Nanobody mutations against a bacterial GIY-YIG nuclease family protein

The target is a bacterial protein of the GIY-YIG nuclease family, possibly a single domain of it.

Target sequence: MSGRGKYCVYLLECCDGSYYCGITTDMEQRLRQHNAGTASRYTRGRTPVSVVTHTPHCFSKGAALQLECAIKKCPRHKKTAAVKAACIQR

The binder is a nanobody with this starting sequence: EVQLVESGGGLVQTGGSLRLSCTASGSISRFKFMGWYRQVPGTQYELVAGIFNSGFAFYEDSVKGRFTISRDNAKNTLYLQMNSLKPEDTGMYYCAGKREGGSHYSWGQGTQVTVSS

A model of the two together, with the target as the first chain:
Amino acid sequence: MSGRGKYCVYLLECCDGSYYCGITTDMEQRLRQHNAGTASRYTRGRTPVSVVTHTPHCFSKGAALQLECAIKKCPRHKKTAAVKAACIQR
Amino acid sequence: EVQLVESGGGLVQTGGSLRLSCTASGSISRFKFMGWYRQVPGTQYELVAGIFNSGFAFYEDSVKGRFTISRDNAKNTLYLQMNSLKPEDTGMYYCAGKREGGSHYSWGQGTQVTVSS
């Protein structure tokens, strides 16, 4: 099934300037959930949030979680470039 | 543009091993990210394994523990060691890479992997 159940890894900028990294199968819905305060304890106190960048939806959940973990460990100034580096589409 | 050429695919029985190679026409040290992708015709591409220039590697759920991605900058080659192969691993395998600071990425033409039961 093409595209079904595949995840992207995304980066948000919160109102306080901090970054939040997450995964989702639906970036638009997830962003709405974040700004509604129903997605994450971290972003609930830091809305509004906006999308900095996100990968294509080409990852299994486990692969997306591994990449998310690595990006969370990156210094802030390297996070955007790390997500963008994984943006490969055919 | 850096050209990527895959090799090492073939027919193998379940439980077997293959090692895929992806050789670049230029320096792979400029790729911040490289990955192996696979596709069965009529389906969406999926990432099998990825590796950053830092050496951080990550894997699709069903291959983790069986496949190993690695890169050798001196040989301009990306590898995928594939062990304990299953029929579900059958597909066309592509090497791809994205250079730092660029908006372009390179894709190989692919190498076929067929795993018989």
């Amino acid at each position: 099934m093409s595209g079904r159940g595949k995840y992207c890894v995304y980066l948000l900028e919160c109102c306080d300037g901090s970054y939040y990294c997450g995964i989702t199968t639906d970036m638009e819905q997830r962003l709405r959930q974040h700004n509604a305060g129903t997605a994450s304890r971290y972003t609930r106190g830091r809305t509004p949030v906006s999308v900095v960048t996100h990968t294509p939806h080409c990852f299994s959940k486990g692969a997306a979680l591994q990449l998310e973990c690595a990006i969370k460990k990156c210094p802030r100034h390297k996070k955007t470039a790390a997500v963008k580096a994984a943006c490969i589409q055919r | 543009e850096v050209q990527l050429v895959e090799s090492g695919g073939g027919l193998v029985q379940t439980g077997g091993s293959l090692r895929l190679s992806c050789t670049a026409s230029g320096s792979i040290s400029r790729f911040k990210f490289m990955g192996w992708y696979r596709q069965v015709p009529g389906t969406q591409y999926e990432l099998v394994a990825g590796i950053f220039n830092s050496g951080f590697a990550f894997y699709e759920d069903s291959v983790k523990g069986r496949f190993t991605i690695s890169r050798d900058n001196a040989k301009n080659t990306l590898y995928l060691q594939m062990n304990s192969l299953k029929p579900e691993d059958t597909g066309m395998y592509y090497c791809a890479g994205k250079r730092e600071g660029g908006s372009h990425y390179s894709w190989g033409q692919g190498t076929q992997v067929t795993v018989s039961s």

The site spans two helical stretches of the target, K61 to K73 and A81 to A86, together with loop residues that include F59, S60 and the C-terminal tail from C87 to R90. Numbering is sequential along each chain and follows no antibody scheme. All structures and rankings of binding here are computer predictions, not measurements. Every mutation is in the binder, and each design is built on and compared with the current lead, initially the starting nanobody.

The first design combines K32L and F33Y in CDR1, where K32 lies against target A85 and F33 against target A85, A86 and I88. It ranks far better and becomes the current lead. L32 now reaches target A81 as well as A85, while Y33 keeps the same partners. Elsewhere, binder E60 gains hydrogen bonds to target S60 and binder E46 loses its salt bridge with target K6. Leucine plausibly suits the alanine surface better than lysine, but neither mutation can be credited alone.

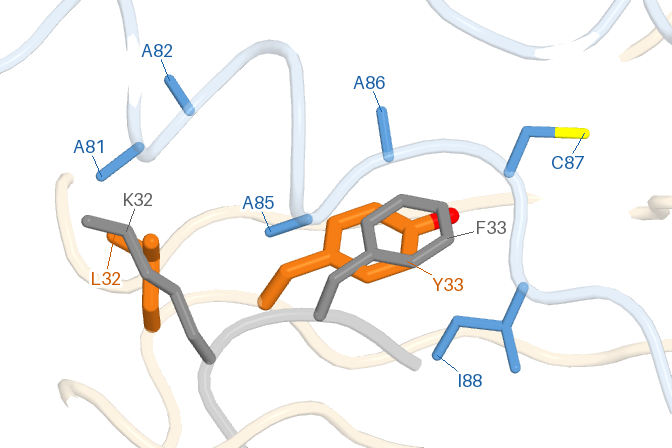
K32L and F33Y beside target A81, A85, A86 and I88, with old side chains in gray, new ones in orange and target residues in blue. In every panel, a dashed line is a polar contact in that particular model; the discussion ignores those that don't recur across predictions.

L32R puts arginine in place of the leucine touching target A81 and A85. The design ranks far worse, and no reliable binding pose is predicted. A long cation is probably a poor match for this nonpolar patch, which has target K78 and K84 nearby.

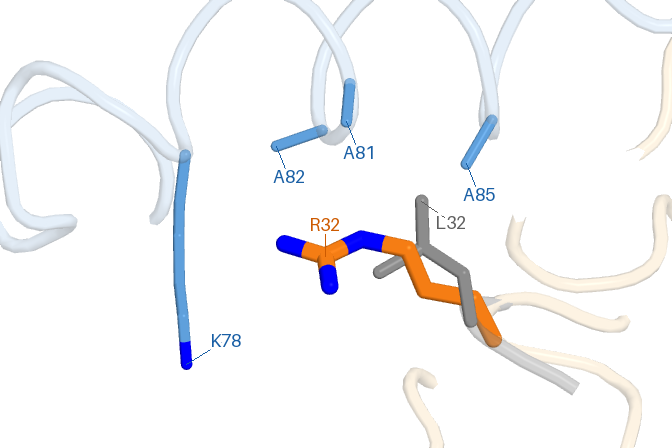
L32R near target K78, A81, A82 and A85.

Y33F is paired with F56T in CDR2. Y33 rests on target A85, A86 and I88, and F56 on target C69, A70 and K73. Together the mutations rank far worse, leaving the pose uncertain. Since the starting nanobody docks with F33, suspicion falls on the loss of the ring at 56, although that change is not isolated.

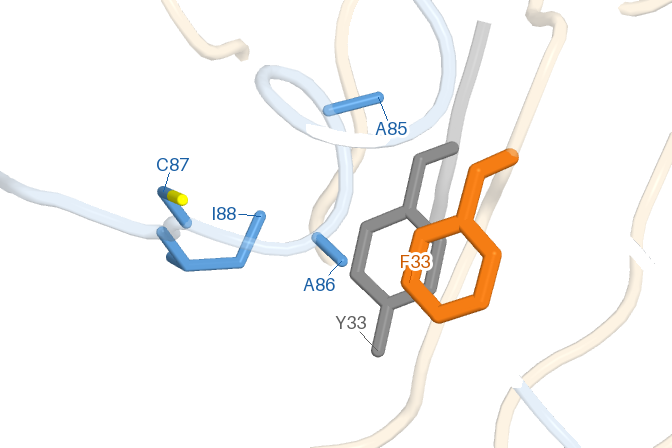
Y33F beside target A85, A86, C87 and I88.

At the base of CDR3, A96W enlarges an alanine that touches target I88. The result ranks far worse, with no dependable placement of the binder. Binder Y33, Y37 and W107 already surround target I88, so there is probably no room for another ring.

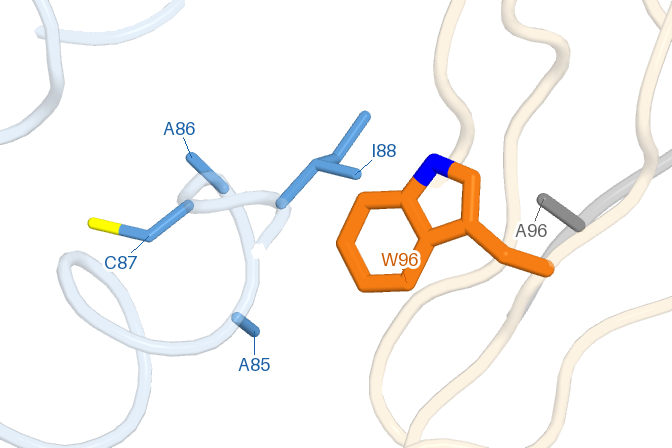
A96W with target A85, A86, C87 and I88.

F58I replaces a CDR2 ring that contacts target F59, Q66 and L67. This design ranks better and takes over as the current lead. I58 keeps target Q66 and L67 but no longer touches target F59. A compact, branched side chain may fit against this helix more comfortably than a ring.

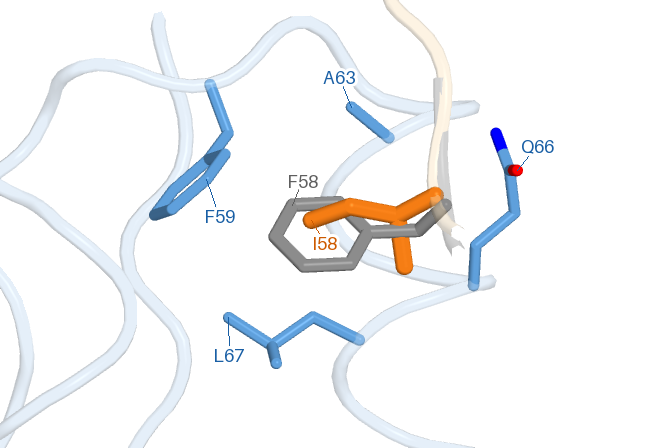
F58I near target F59, A63, Q66 and L67.

A96V adds two methyl groups to the alanine facing target I88. The ranking is about the same, and A96 stays. Valine still touches target I88, while binder Y33 loses contact with target A86. The space appears to accept a little more bulk without rewarding it.

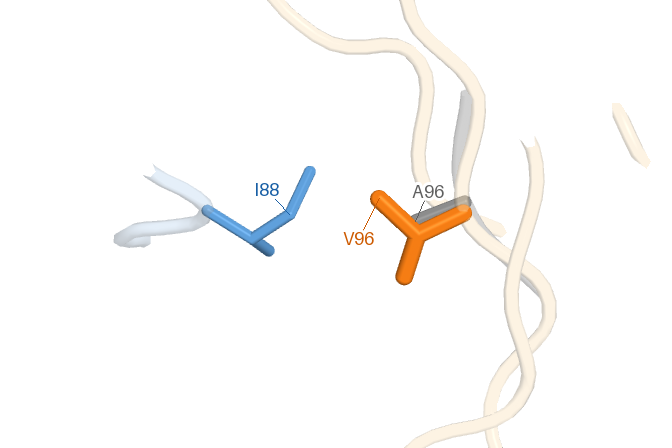
A96V next to target I88.

A96G removes the methyl group that meets target I88. It ranks worse. Glycine only grazes that residue, and binder Y33 loses contact with it too, although binder G108 gains a backbone hydrogen bond to target R90. A small nonpolar side chain seems necessary to complete the packing around target I88.

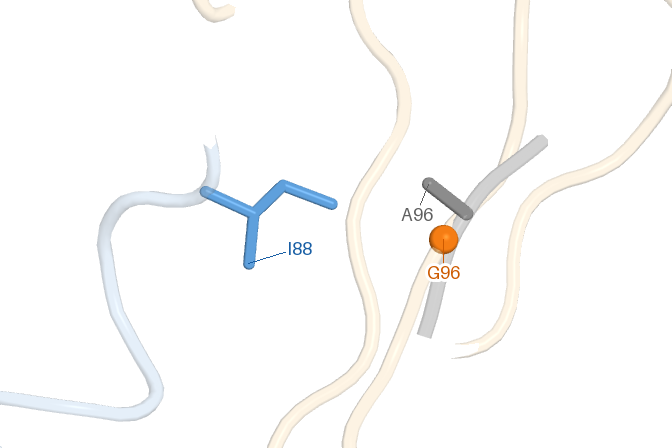
A96G next to target I88.

In CDR2, F52W expands a ring that sits on target L67, A70 and A82, bridging the two helical stretches. The design ranks far worse and yields no trustworthy pose. The indole is probably too large for the space that phenylalanine fills.

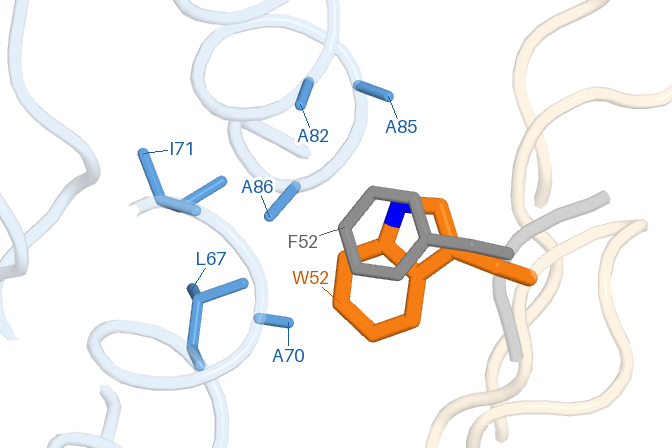
F52W among target L67, A70, I71, A82, A85 and A86.

Y105L changes a CDR3 tyrosine that hydrogen-bonds to the backbone of target K84 and leans on target I88. This ranks far worse, without a well-defined complex. Leucine cannot make the side-chain hydrogen bond, but with no pose to inspect the cause remains unclear.

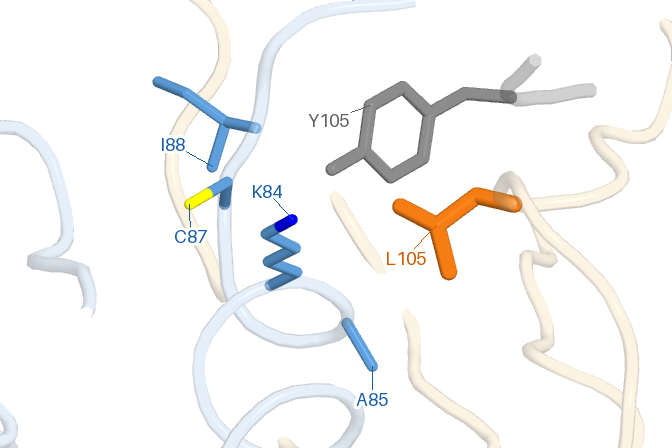
Y105L near target K84, A85, C87 and I88.

G97D introduces an acid at a CDR3 glycine that only brushes target I88. The design ranks far worse. D97 has the same marginal contact, so the contacts do not explain the drop. Aspartate may crowd the base of the loop or bury an unpaired charge.

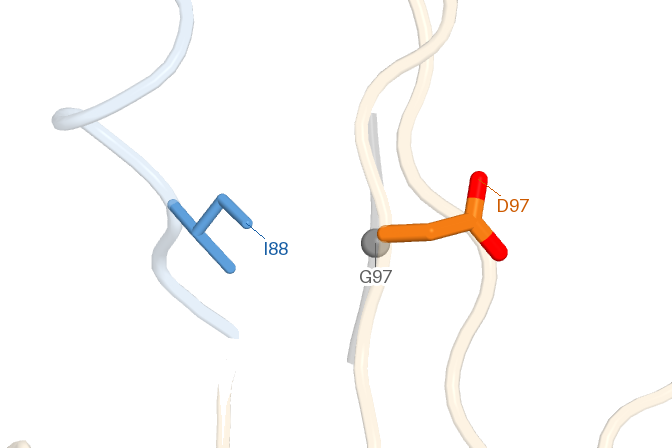
G97D near target I88.

I58Y places a hydroxyl-bearing ring where isoleucine meets target Q66 and L67. It ranks far worse, and the binder has no convincing predicted position. Phenylalanine already ranks below isoleucine here, and the extra hydroxyl may add crowding or lack a partner.

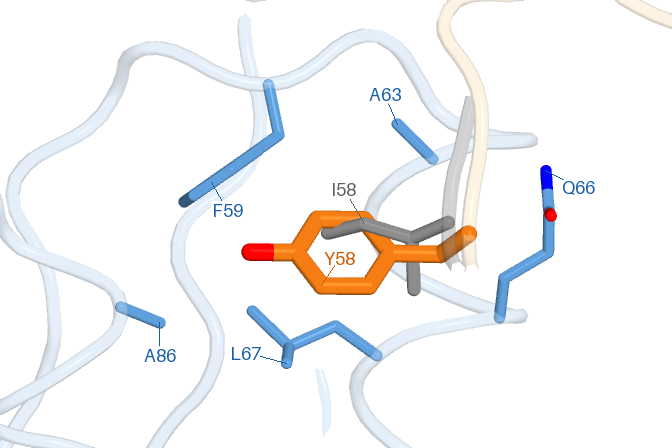
I58Y with target F59, A63, Q66, L67 and A86.

K98S shortens a CDR3 lysine that lies along target A85. The design ranks better and becomes the current lead. S98 hydrogen-bonds to the backbone of target A85 and touches both A85 and I88, while binder Y105 gives up its bond to target K84. A short polar side chain probably suits the exposed backbone at this helix end, and removing a positive charge near target K84 may also help.

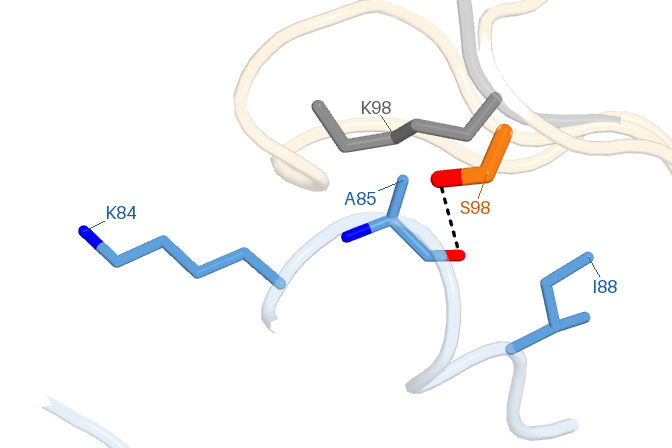
K98S beside target K84, A85 and I88.

I58V and Y59W are made together in CDR2. I58 contacts target Q66 and L67, and Y59 bonds to target Q66 through its own backbone. The pair ranks worse. V58 keeps both partners and adds target A63, W59 retains the backbone bond, and binder K64 loses contact with target Q66. Either the smaller valine or the bulkier tryptophan could be responsible.

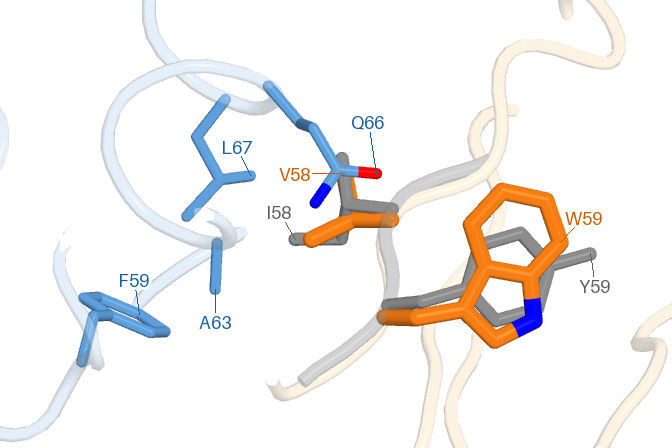
I58V and Y59W near target F59, A63, Q66 and L67.

G101E adds an acid to a CDR3 position at the fringe of target A81 and K84. The ranking is essentially unchanged, and G101 is kept. E101 forms no persistent target contact, so the nearby lysine apparently offers it no useful salt bridge.

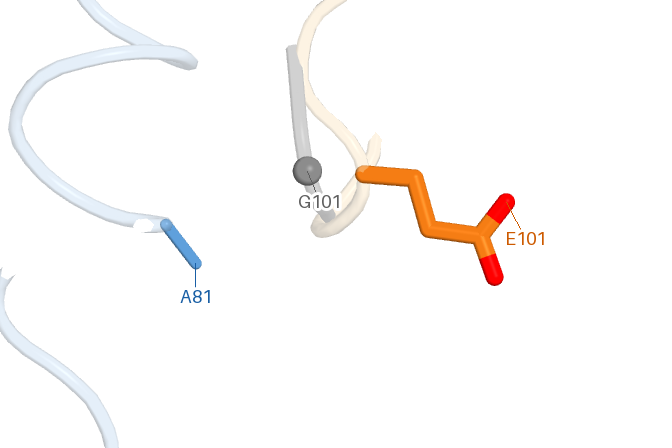
G101E near target A81.

F52V shrinks the side chain spanning target L67, A70 and A82. This design ranks far worse. Valine retains only a faint contact with target L67, and a new bond from binder Y105 to the backbone of target Q89 does not compensate. Taken with F52W, this suggests a space closely matched to phenylalanine.

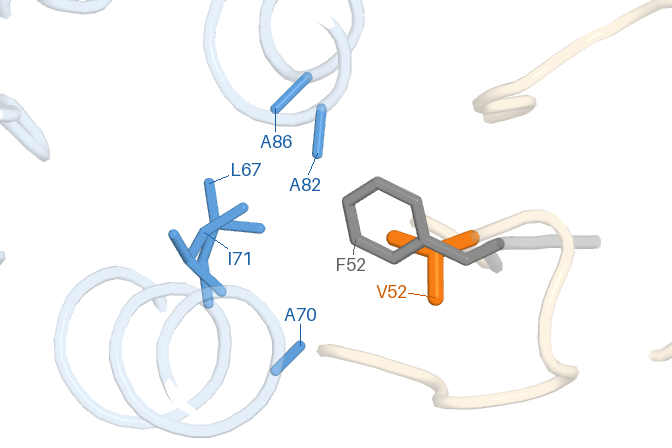
F52V among target L67, A70, I71, A82 and A86.

Y105D replaces a tyrosine that, in the current lead, bonds to the backbone of target C87 and touches target I88. It ranks about the same and is not carried forward. D105 keeps the I88 contact without the hydrogen bond, and binder E100 now reaches target A81. Neither the ring nor its bond seems essential here. The contacts do not explain the contrast with Y105L, which may reflect a preference for polarity or the intervening K98S mutation.

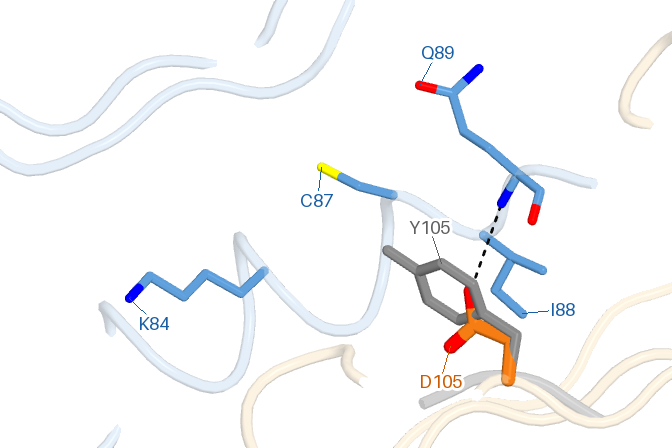
Y105D near target K84, C87, I88 and Q89.

Y33I exchanges the CDR1 ring on target A85, A86 and I88 for a branched aliphatic group. The design ranks far worse. I33 reaches only target A85. Binder L32 also loses target A81, binder F52 loses target A82, and binder E60 loses its bond to the backbone of target S60. The ring probably both covers the helix end and helps seat its neighbors.

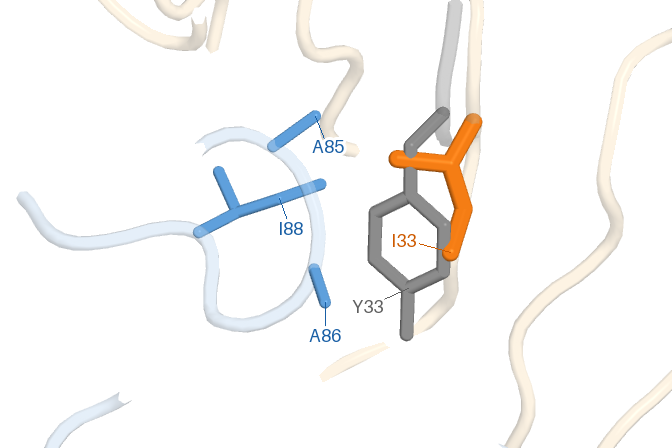
Y33I beside target A85, A86 and I88.

Y59F removes the hydroxyl from the CDR2 residue whose backbone bonds to target Q66. The ranking hardly moves, and Y59 remains. The bond persists, though binder E60 loses its bond to the backbone of target S60. The hydroxyl appears dispensable, as expected for a contact made by the main chain.

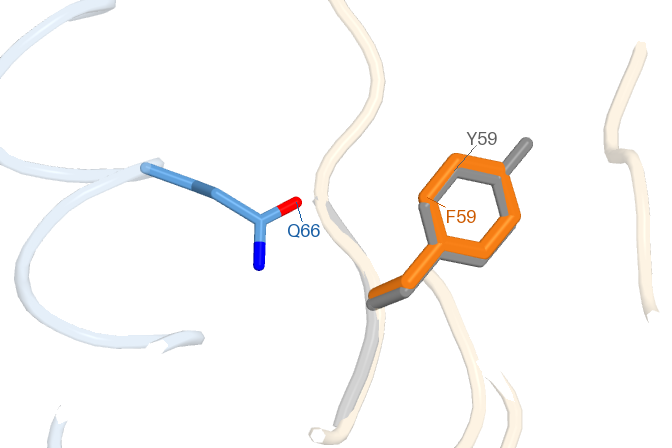
Y59F near target Q66.

L32W is combined with G101V. L32 lies on target A81 and A85, while G101 only skims target A81 and K84. This design ranks worse. W32 contacts target K78, A81 and A82 but leaves A85, V101 has no stable target contact, and binder S98 loses its bond to the backbone of target A85. The large ring may disturb the fit around target A85, but an effect of valine on the loop cannot be excluded.

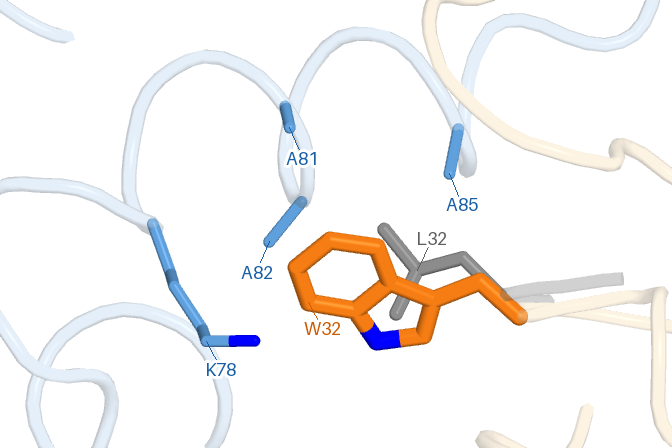
L32W near target K78, A81, A82 and A85.

The best design overall carries K32L, F33Y, F58I and K98S. It ranks far better than the starting nanobody, and its interface is predicted with confidence.

Final sequence: EVQLVESGGGLVQTGGSLRLSCTASGSISRFLYMGWYRQVPGTQYELVAGIFNSGFAIYEDSVKGRFTISRDNAKNTLYLQMNSLKPEDTGMYYCAGSREGGSHYSWGQGTQVTVSS

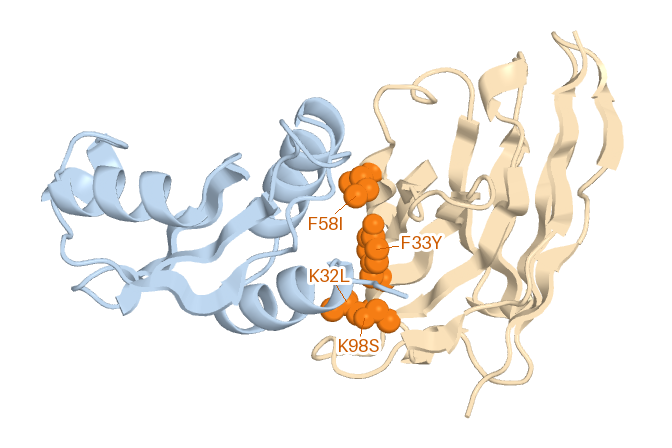
The whole final complex, with the target in pale blue, the binder in pale orange and the side chains that differ from the start as orange spheres.

Against this target, the predictions favor closely sized nonpolar packing. The alanine-rich helix end and target I88 are best covered by leucine at binder position 32, an aromatic ring at 33 and alanine or valine at 96, with glycine retained at 97. Serine at 98 adds a modelled hydrogen bond to the backbone of target A85. The surface around target Q66, L67 and A70 favors phenylalanine at 52 and isoleucine at 58, and probably the ring at 56.

Framework residues complete the modelled interface, though none is varied here. Binder Y37, Y45, Y94 and W107 hold the target's tail, and binder E60 and D61 bond to target S60. The predictions tolerate phenylalanine at 59, glutamate at 101 and aspartate at 105 without gain. They disfavor arginine at 32, isoleucine at 33, tryptophan or valine at 52, tyrosine at 58, tryptophan or glycine at 96, aspartate at 97 and leucine at 105.